Editing an antibody Fv against an ABM domain-containing protein

The target is an ABM domain-containing protein, possibly a single domain of it: MSVVRIVRFKADPADTEEMLVRRAAMVDVVRAKVPGLVEARLSRLEDGTWMDQWHYRTPEDAAAAVADADRHPEVRAAFALVTDPVGEMAEIVDVR

The starting Fv, with its heavy chain (HC) and light chain (LC): VH: EVQLVESGGGLVQPGGSLRLSCAASGFKLKLLNMSWVRQAPGKGLEWVSVINMLGETKYADSVKGRFTISRHNSKNTLYLQMNSLRAEDTAVYYCARGIDDINVWGQGTTVTVSS VL: DIVMTQSPSFLSASVGDRVTITCRASQGVDDKNLAWYQQKPGKAPKLLIYAASSLQSGVPSRFSGSGSGTEFTLTISSLQPEDFATYYCQQYSINLIITFGQGTKLEIK

Modelled complex:
């Protein structure tokens, strides 16, 4: 059963380029630890809120990804540019 | 230099409340997974609650609905609000950094629930 | 919920012995989410092994971890006097529930 972790967050618009650079490094580190990370898709909502969708092959992959993510300097560096992150898990029911 | 210091433990009657505090130094709580783990006298470790880096919280069934984990990022402090305390909540309560790789522990604060 | 059962509950061994402690899960767990801790009397626990087999920084190389699925082991290759302690395994599940084993008290003869 594949799942997606959906994280909504805010960031200073002036930090956008740096945030994307740091996010790329974070994704690389997490994927290396958790090969079941299929995709990390970042979207911007009309009100400026960011929505990051991390697709994992299994719920266990999603749990492993968050459990020690904060040990990695790349993860901490990316989240340092982020405010008010709110995460939730969802089951992926249909993909076309 | 990385340190967690718990406080707020004490003697309380059944049905009472306590708020435990855990002050962090040498790192920021804002971006980290944090746990409360307790140990009753002569017993093993029991997980109580977790707050992860995304702000999601979970509780052991034995405390769900009675305990609330929270953090105050500007004070760099983790909290455990304990309500409707029972004798079986008597334990040393450890503040801990991590979920499944807890690498920083406080020294614990003792909660005694007794009439 | 996943129940973690350690064996033995008590163990007595001599300095220099090879010691093995087993942790069995009531259902399969991801080895990336399995840890081992040491606790000495009056002290907070100390992380030894994370991700089933990864040695925590500063932990002596005589400690090692192995296993997957439902069975995990902690091995001390040559027991030292300072290894007198209680040892706990721990898992973390998809439901964000953390479970410790009941502990193994190691006494040194």
């Amino acid at each position: 059963m594949s799942v997606v972790r959906i994280v909504r967050f805010k960031a200073d618009p002036a930090d956008t380029e740096e945030m994307l650079v740091r996010r790329a490094a974070m994704v690389d580190v997490v994927r290396a630890k958790v090969p079941g990370l299929v995709e990390a898709r970042l979207s911007r909502l009309e009100d400026g809120t960011w929505m990051d969708q991390w697709h994992y092959r299994t719920p266990e992959d999603a749990a492993a990804a968050v459990a020690d993510a904060d040990r990695h300097p790349e993860v901490r560096a990316a989240f340092a540019l982020v405010t008010d992150p709110v995460g939730e898990m969802a089951e992926i029911v249909d993909v076309r | 230099e990385v340190q967690l210091v718990e406080s707020g433990g004490g003697l309380v009657q059944p049905g009472g409340s306590l708020r435990l505090s855990c002050a962090a130094s040498g790192f920021k709580l804002k971006l980290l997974n944090m746990s409360w783990v307790r140990q009753a006298p002569g017993k093993g470790l029991e997980w109580v609650s977790v707050i992860n880096m995304l702000g999601e919280t979970k509780y052991a069934d034995s405390v769900k609905g009675r305990f609330t984990i929270s953090r105050h990022n500007s004070k760099n402090t983790l909290y455990l609000q304990m309500n409707s305390l029972r004798a079986e909540d008597t334990a040393v309560y450890y503040c801990a950094r991590g979920i499944d790789d807890i690498n920083v522990w406080g020294q614990g604060t003792t909660v005694t629930v007794s009439s | 919920d996943i129940v973690m059962t350690q064996s033995p509950s008590f163990l007595s061994a001599s300095v220099g012995d090879r010691v093995t402690i087993t942790c069995r899960a009531s259902q399969g767990v991801d080895d990336k989410n399995l840890a081992w801790y040491q606790q000495k009397p009056g002290k907070a626990p100390k992380l030894l092994i994370y991700a089933a087999s990864s040695l925590q920084s500063g932990v002596p190389s005589r400690f090692s971890g192995s296993g997957s699925g439902t069975e995990f082991t902690l091995t001390i290759s040559s027991l030292q006097p300072e290894d007198f302690a209680t040892y706990y395994c721990q898992q973390y599940s998809i439901n964000l529930i953390i479970t410790f084993g009941q502990g193994t008290k190691l006494e040194i003869k």

The site combines a helical surface running from target Glu60 to Ala80, the loop that follows, and strand residues including Arg5, Val7 and Gly87. HC CDR-H1 lies against the helical part, CDR-H2 reaches across to the strands, and HC Asp101 forms a salt bridge with target Arg71. Numbering is sequential along each chain, and residues without an HC or LC label belong to the target.

All structures and outcomes here are computed predictions, untested by experiment. Each candidate is built on the best design so far, the template, and compared with it.

The first candidate combines HC G55R and LC I94S. HC Gly55 has no steady target contact, while LC Ile94 grazes Pro59, Glu60 and Ala63. The pair is predicted to enhance affinity and is carried into the template. HC Arg55 forms a salt bridge with Asp84, and LC Ser94 just brushes Ala63. Either the new charge pair or the removal of a greasy group near Glu60 could help, and their effects cannot be separated.

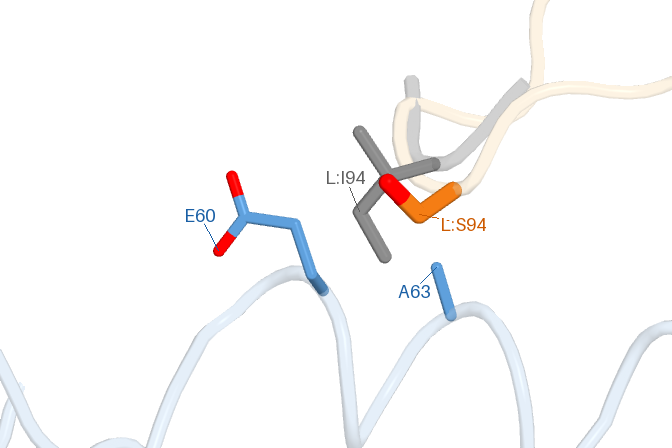
LC I94S near target Glu60 and Ala63, with the old binder laid onto the new pose; in the close-ups, old side chains are gray, new ones orange and target residues blue. Throughout, dashed lines are the polar contacts of just the one model drawn; the description keeps to bonds found in a majority of the models.

Next come HC L54Y and HC E56D together. HC Leu54 rests against Arg5, Val7 and Phe79 and shares a backbone hydrogen bond with Gly87, while HC Glu56 lies along Arg5 and forms a salt bridge with it. In the model, this binder falls far short of the template. No reliable pose emerges, so there are no new contacts to read. A bulky ring may crowd the strands, a shorter acid may miss Arg5, or both.

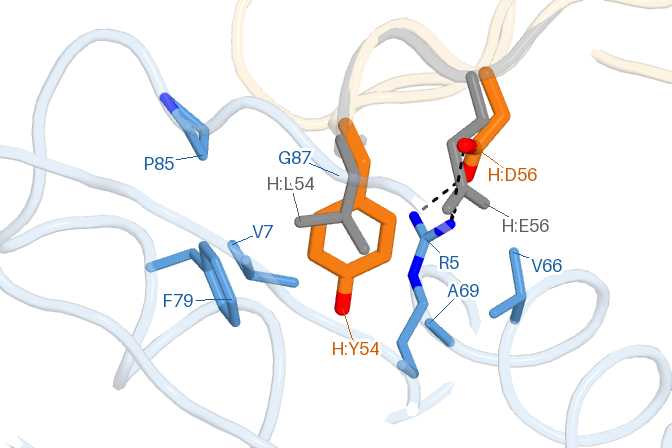
HC L54Y and E56D with target Arg5, Val7, Phe79 and Gly87 among the residues drawn.

Another candidate pairs HC L32I with LC Y50D. HC Leu32 leans on Asp70, and LC Tyr50 has no lasting target contact. This variant is expected to keep the template's affinity, and neither edit is retained. HC Ile32 only skims Asp70 and Arg76, HC Leu31 loses contact with Ala80, and LC Asp50 stays clear of the target. The lighter packing seems to cost little, though the two edits could mask each other.

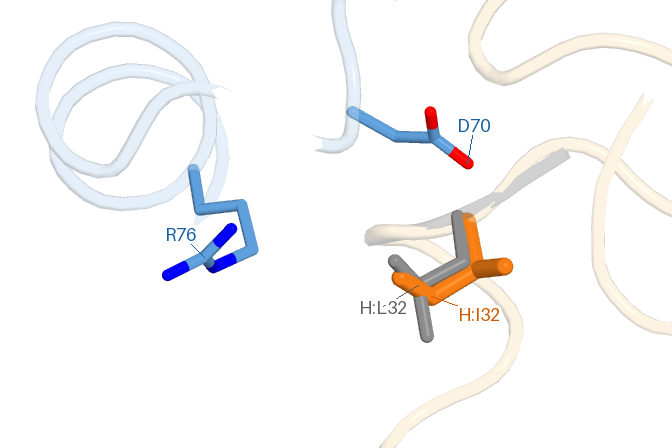
HC L32I beside target Asp70 and Arg76.

HC E56P replaces the glutamate that pairs with Arg5. Relative to the template, it seems to strongly disfavor formation of the modelled complex, and the binder cannot be placed with confidence. Proline removes the charge and restricts the backbone, so it may both break the salt bridge and distort CDR-H2.

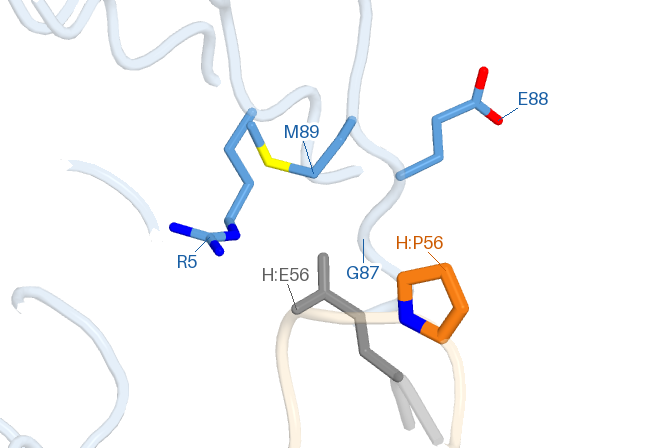
HC E56P near target Arg5, Gly87, Glu88 and Met89, with the variant laid onto the earlier design's pose.

HC L54I changes the leucine lying against Arg5, Val7 and Phe79 to its isomer. The substitution raises predicted affinity and joins the template. HC Ile54 keeps those contacts and the backbone hydrogen bond to Gly87, and now packs against Gly87 too. HC Leu31 also gains Arg76, and HC Arg55 hydrogen bonds to the Pro85 backbone. Branching closer to the backbone probably fits this spot more snugly without adding volume.

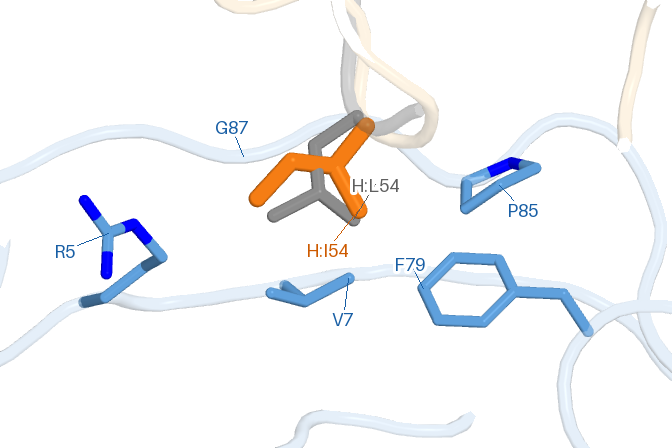
HC L54I among target Arg5, Val7, Phe79, Pro85 and Gly87.

HC N33S shortens a residue that sits against Asp70 and hydrogen bonds to it through both backbone and side chain. This binder performs like the template in the prediction, so the asparagine stays. HC Ser33 preserves both hydrogen bonds but gives up the packing, and HC Met53 loses Val75. A small polar residue appears sufficient here.

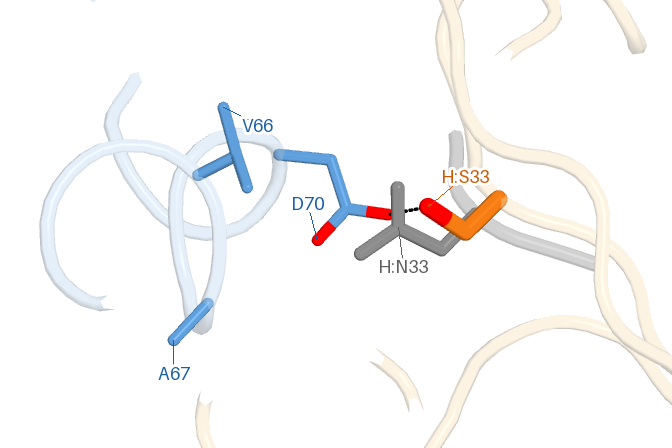
HC N33S with target Val66, Ala67 and Asp70.

HC E56D is now tried alone, taking one methylene out of the side chain that meets Arg5. The variant is predicted to lose affinity. HC Asp56 makes only glancing contact with Arg5, Val66 and Gly87, and the salt bridge is gone. The charge is unchanged, so reach is the likely issue. The larger drop with the earlier pair suggests that HC Tyr54 did harm of its own, although the template was different then.

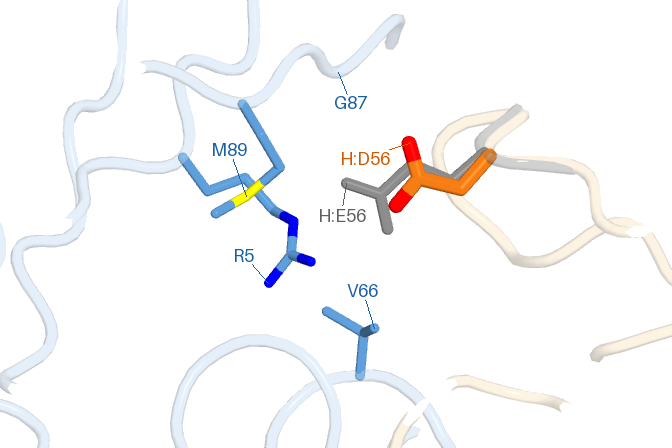
HC E56D with target Arg5, Val66, Gly87 and Met89.

HC L32F puts an aromatic ring where leucine contacts Asp70. The edit seems to strongly favor complex formation in the model, and it becomes part of the template. HC Phe32 spans Asp70 and Arg76, and HC Asp101 gains packing against Arg71, although HC Asn33 loses its side-chain hydrogen bond to Asp70. A broad, flat ring probably covers this surface better than leucine, and aromatic faces often pair well with arginine.

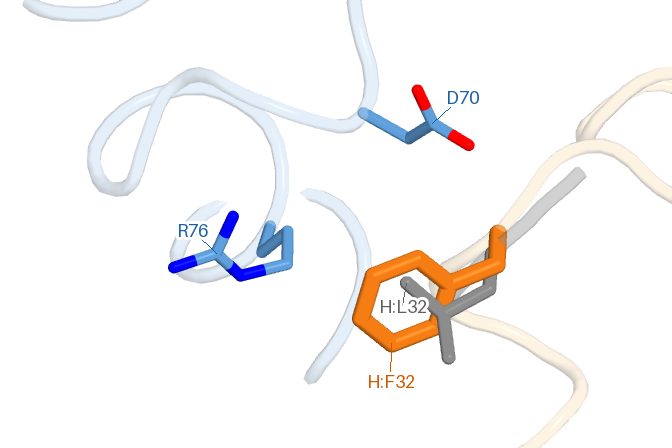
HC L32F next to target Asp70 and Arg76.

HC L31P alters the neighboring leucine, which covers Arg76, Phe79 and Ala80. The substitution reduces predicted affinity. HC Pro31 holds on to Arg76 alone, and HC Met53 loses Val75. HC Lys30 gains a hydrogen bond to the Phe79 backbone, but that apparently cannot make up for the lost hydrophobic coverage.

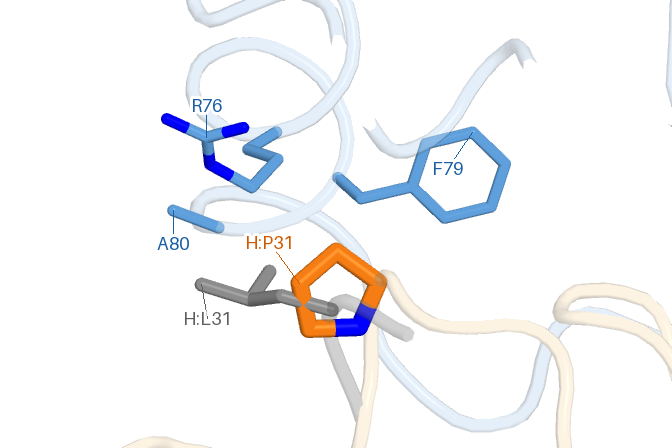
HC L31P with target Arg76, Phe79 and Ala80.

In CDR-H3, HC I99F enlarges a residue that only brushes Val66 and Ala67. The computed performance matches the template's, and the edit is set aside. HC Phe99 makes just a faint contact with Ala67, so the ring seems to find no extra surface to bury.

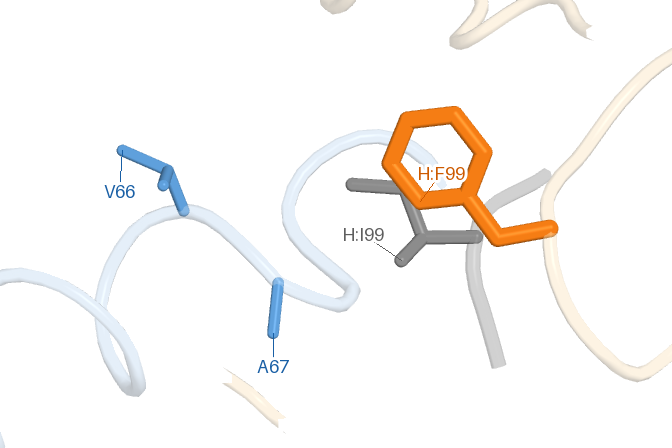
HC I99F near target Val66 and Ala67.

HC F32W enlarges the ring lying across Asp70 and Arg76. This variant should retain the template's predicted affinity, and phenylalanine stays. HC Trp32 contacts the same two residues, and HC Asn33 recovers its side-chain hydrogen bond to Asp70. A single ring appears to supply most of what this surface rewards.

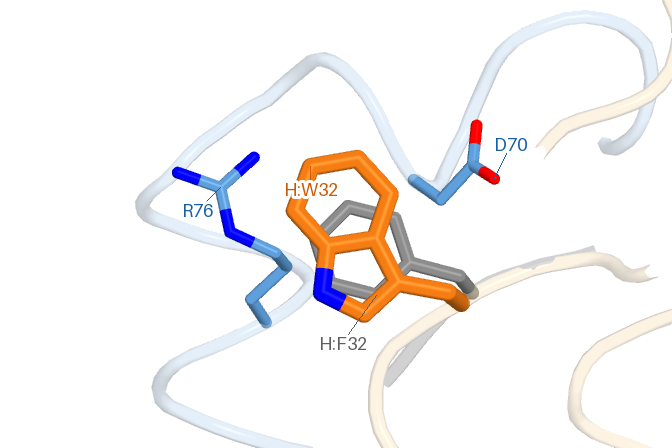
HC F32W beside target Asp70 and Arg76.

HC N33Y replaces the asparagine that in this template hydrogen bonds to the Val66 backbone, rests on Asp70 and binds it through its own backbone. The edit seems to disfavor the modelled complex. HC Tyr33 keeps both hydrogen bonds and lies against Val66, Ala69 and Asp70, so the contacts do not explain the loss. Since serine was tolerated, bulk is a possible cause.

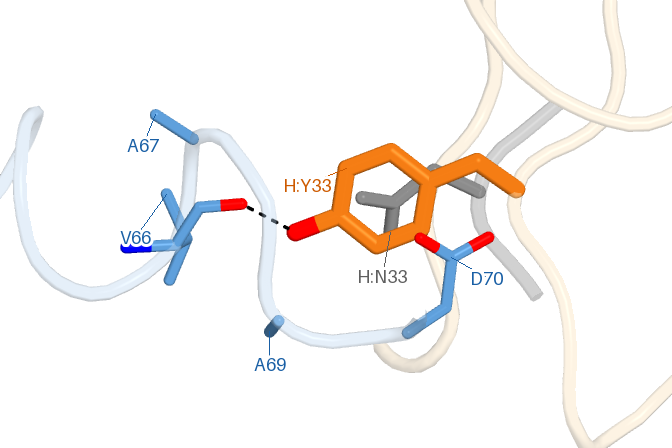
HC N33Y with target Val66, Ala67, Ala69 and Asp70.

HC G98Y adds a large side chain to a CDR-H3 glycine that grazes Asp70. The substitution sharply reduces predicted affinity. HC Tyr98 itself still hardly meets Asp70, but the interface rearranges. HC Ile99 gains contact with Asp70 and a backbone hydrogen bond to Arg71, and HC Ile54 reaches Pro85. Meanwhile, HC Asn33 loses its packing and backbone hydrogen bond with Asp70, and HC Met53 loses Val75. The glycine probably provides room or a loop shape that lets CDR-H1 seat properly.

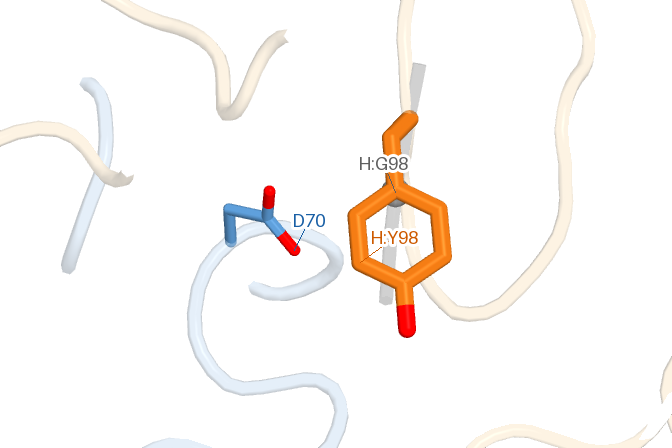
HC G98Y near target Asp70.

LC Y50Q changes a framework tyrosine that now lightly touches Arg71. The binder is predicted to perform like the template, which remains unchanged. LC Gln50 has no steady target contact, suggesting that the tyrosine contributed little.

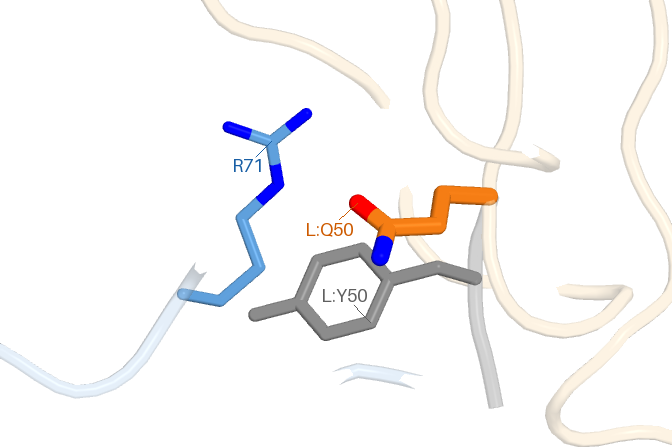
LC Y50Q near target Arg71.

HC F32R swaps the ring across Asp70 and Arg76 for a positively charged side chain. The variant is expected to lose affinity. HC Arg32 still contacts both and hydrogen bonds to the Asp70 backbone, but it brings its charge close to Arg76. HC Asn33 gains a hydrogen bond to the Ala67 backbone, while HC Arg55 loses the one to Pro85. Repulsion and the missing ring likely outweigh the added bonds.

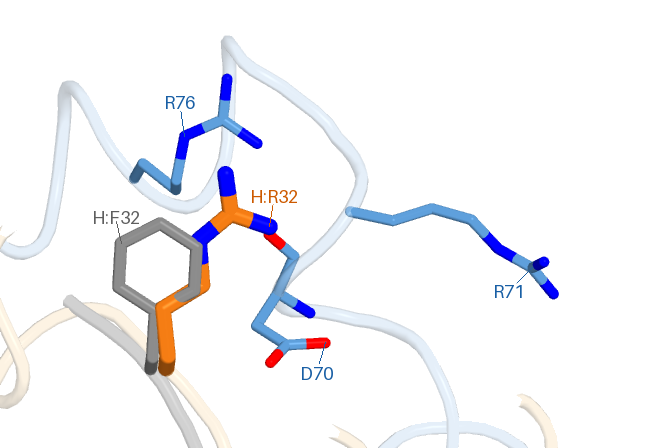
HC F32R with target Asp70, Arg71 and Arg76.

HC L31Y comes together with LC Y50S. HC Leu31 covers Arg76, Phe79 and Ala80, and LC Tyr50 skims Arg71. In the model, the pair seems to leave complex formation unaffected, and it is not adopted. HC Tyr31 keeps all three contacts, while LC Ser50 makes no steady one. HC Lys30 and HC Asn33 gain hydrogen bonds and HC Asn52 meets Val66, but HC Phe32 loses Arg76, HC Met53 loses Val75 and HC Asp101 no longer packs against Arg71. These shifts may roughly cancel.

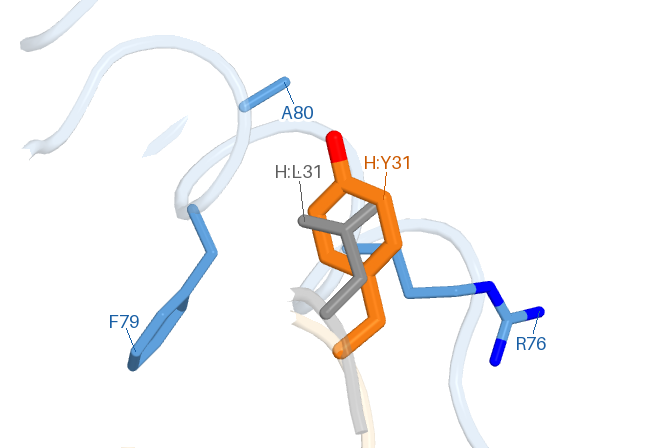
HC L31Y with target Arg76, Phe79 and Ala80.

The best design overall carries HC L32F, L54I and G55R with LC I94S. It has a confidently modelled interface and is predicted to bind far better than the starting Fv: VH: EVQLVESGGGLVQPGGSLRLSCAASGFKLKLFNMSWVRQAPGKGLEWVSVINMIRETKYADSVKGRFTISRHNSKNTLYLQMNSLRAEDTAVYYCARGIDDINVWGQGTTVTVSS VL: DIVMTQSPSFLSASVGDRVTITCRASQGVDDKNLAWYQQKPGKAPKLLIYAASSLQSGVPSRFSGSGSGTEFTLTISSLQPEDFATYYCQQYSSNLIITFGQGTKLEIK

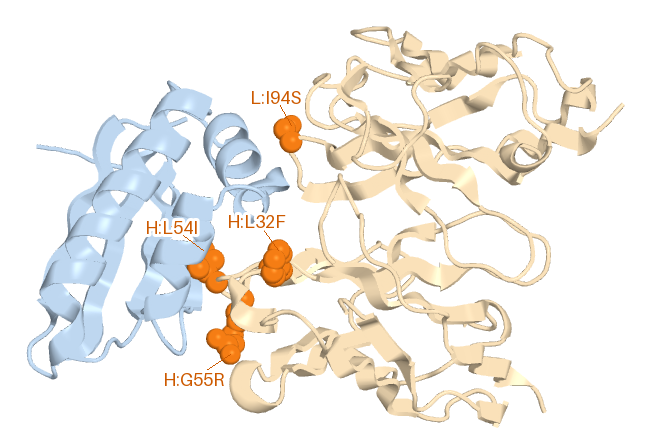
The whole final complex, with the target pale blue, the binder pale orange and side chains that differ from the start as orange spheres.

For this target, the predictions favor an interface carried mainly by CDR-H1 and CDR-H2. On the helical side, they prefer an aromatic at HC 32 across Asp70 and Arg76, a sizeable residue such as leucine at HC 31 over Phe79 and Ala80, and a small polar residue at HC 33 beside Asp70. On the strand side, they prefer isoleucine at HC 54, with its backbone bonded to Gly87, and glutamate at HC 56 to reach Arg5. HC Met53 on Val75 and Phe79 and HC Asp101 paired with Arg71 complete the core, though neither was varied.

HC Arg55 and LC Ser94 are favored only as a pair, and the final model shows that arginine bonded to the Pro85 backbone, without its earlier salt bridge. HC 99 and LC 50 appear tolerant. The predictions argue against proline at HC 31 or 56, a shorter acid at HC 56, positive charge at HC 32, and a bulky ring at HC 33, HC 98 or, less certainly, HC 54.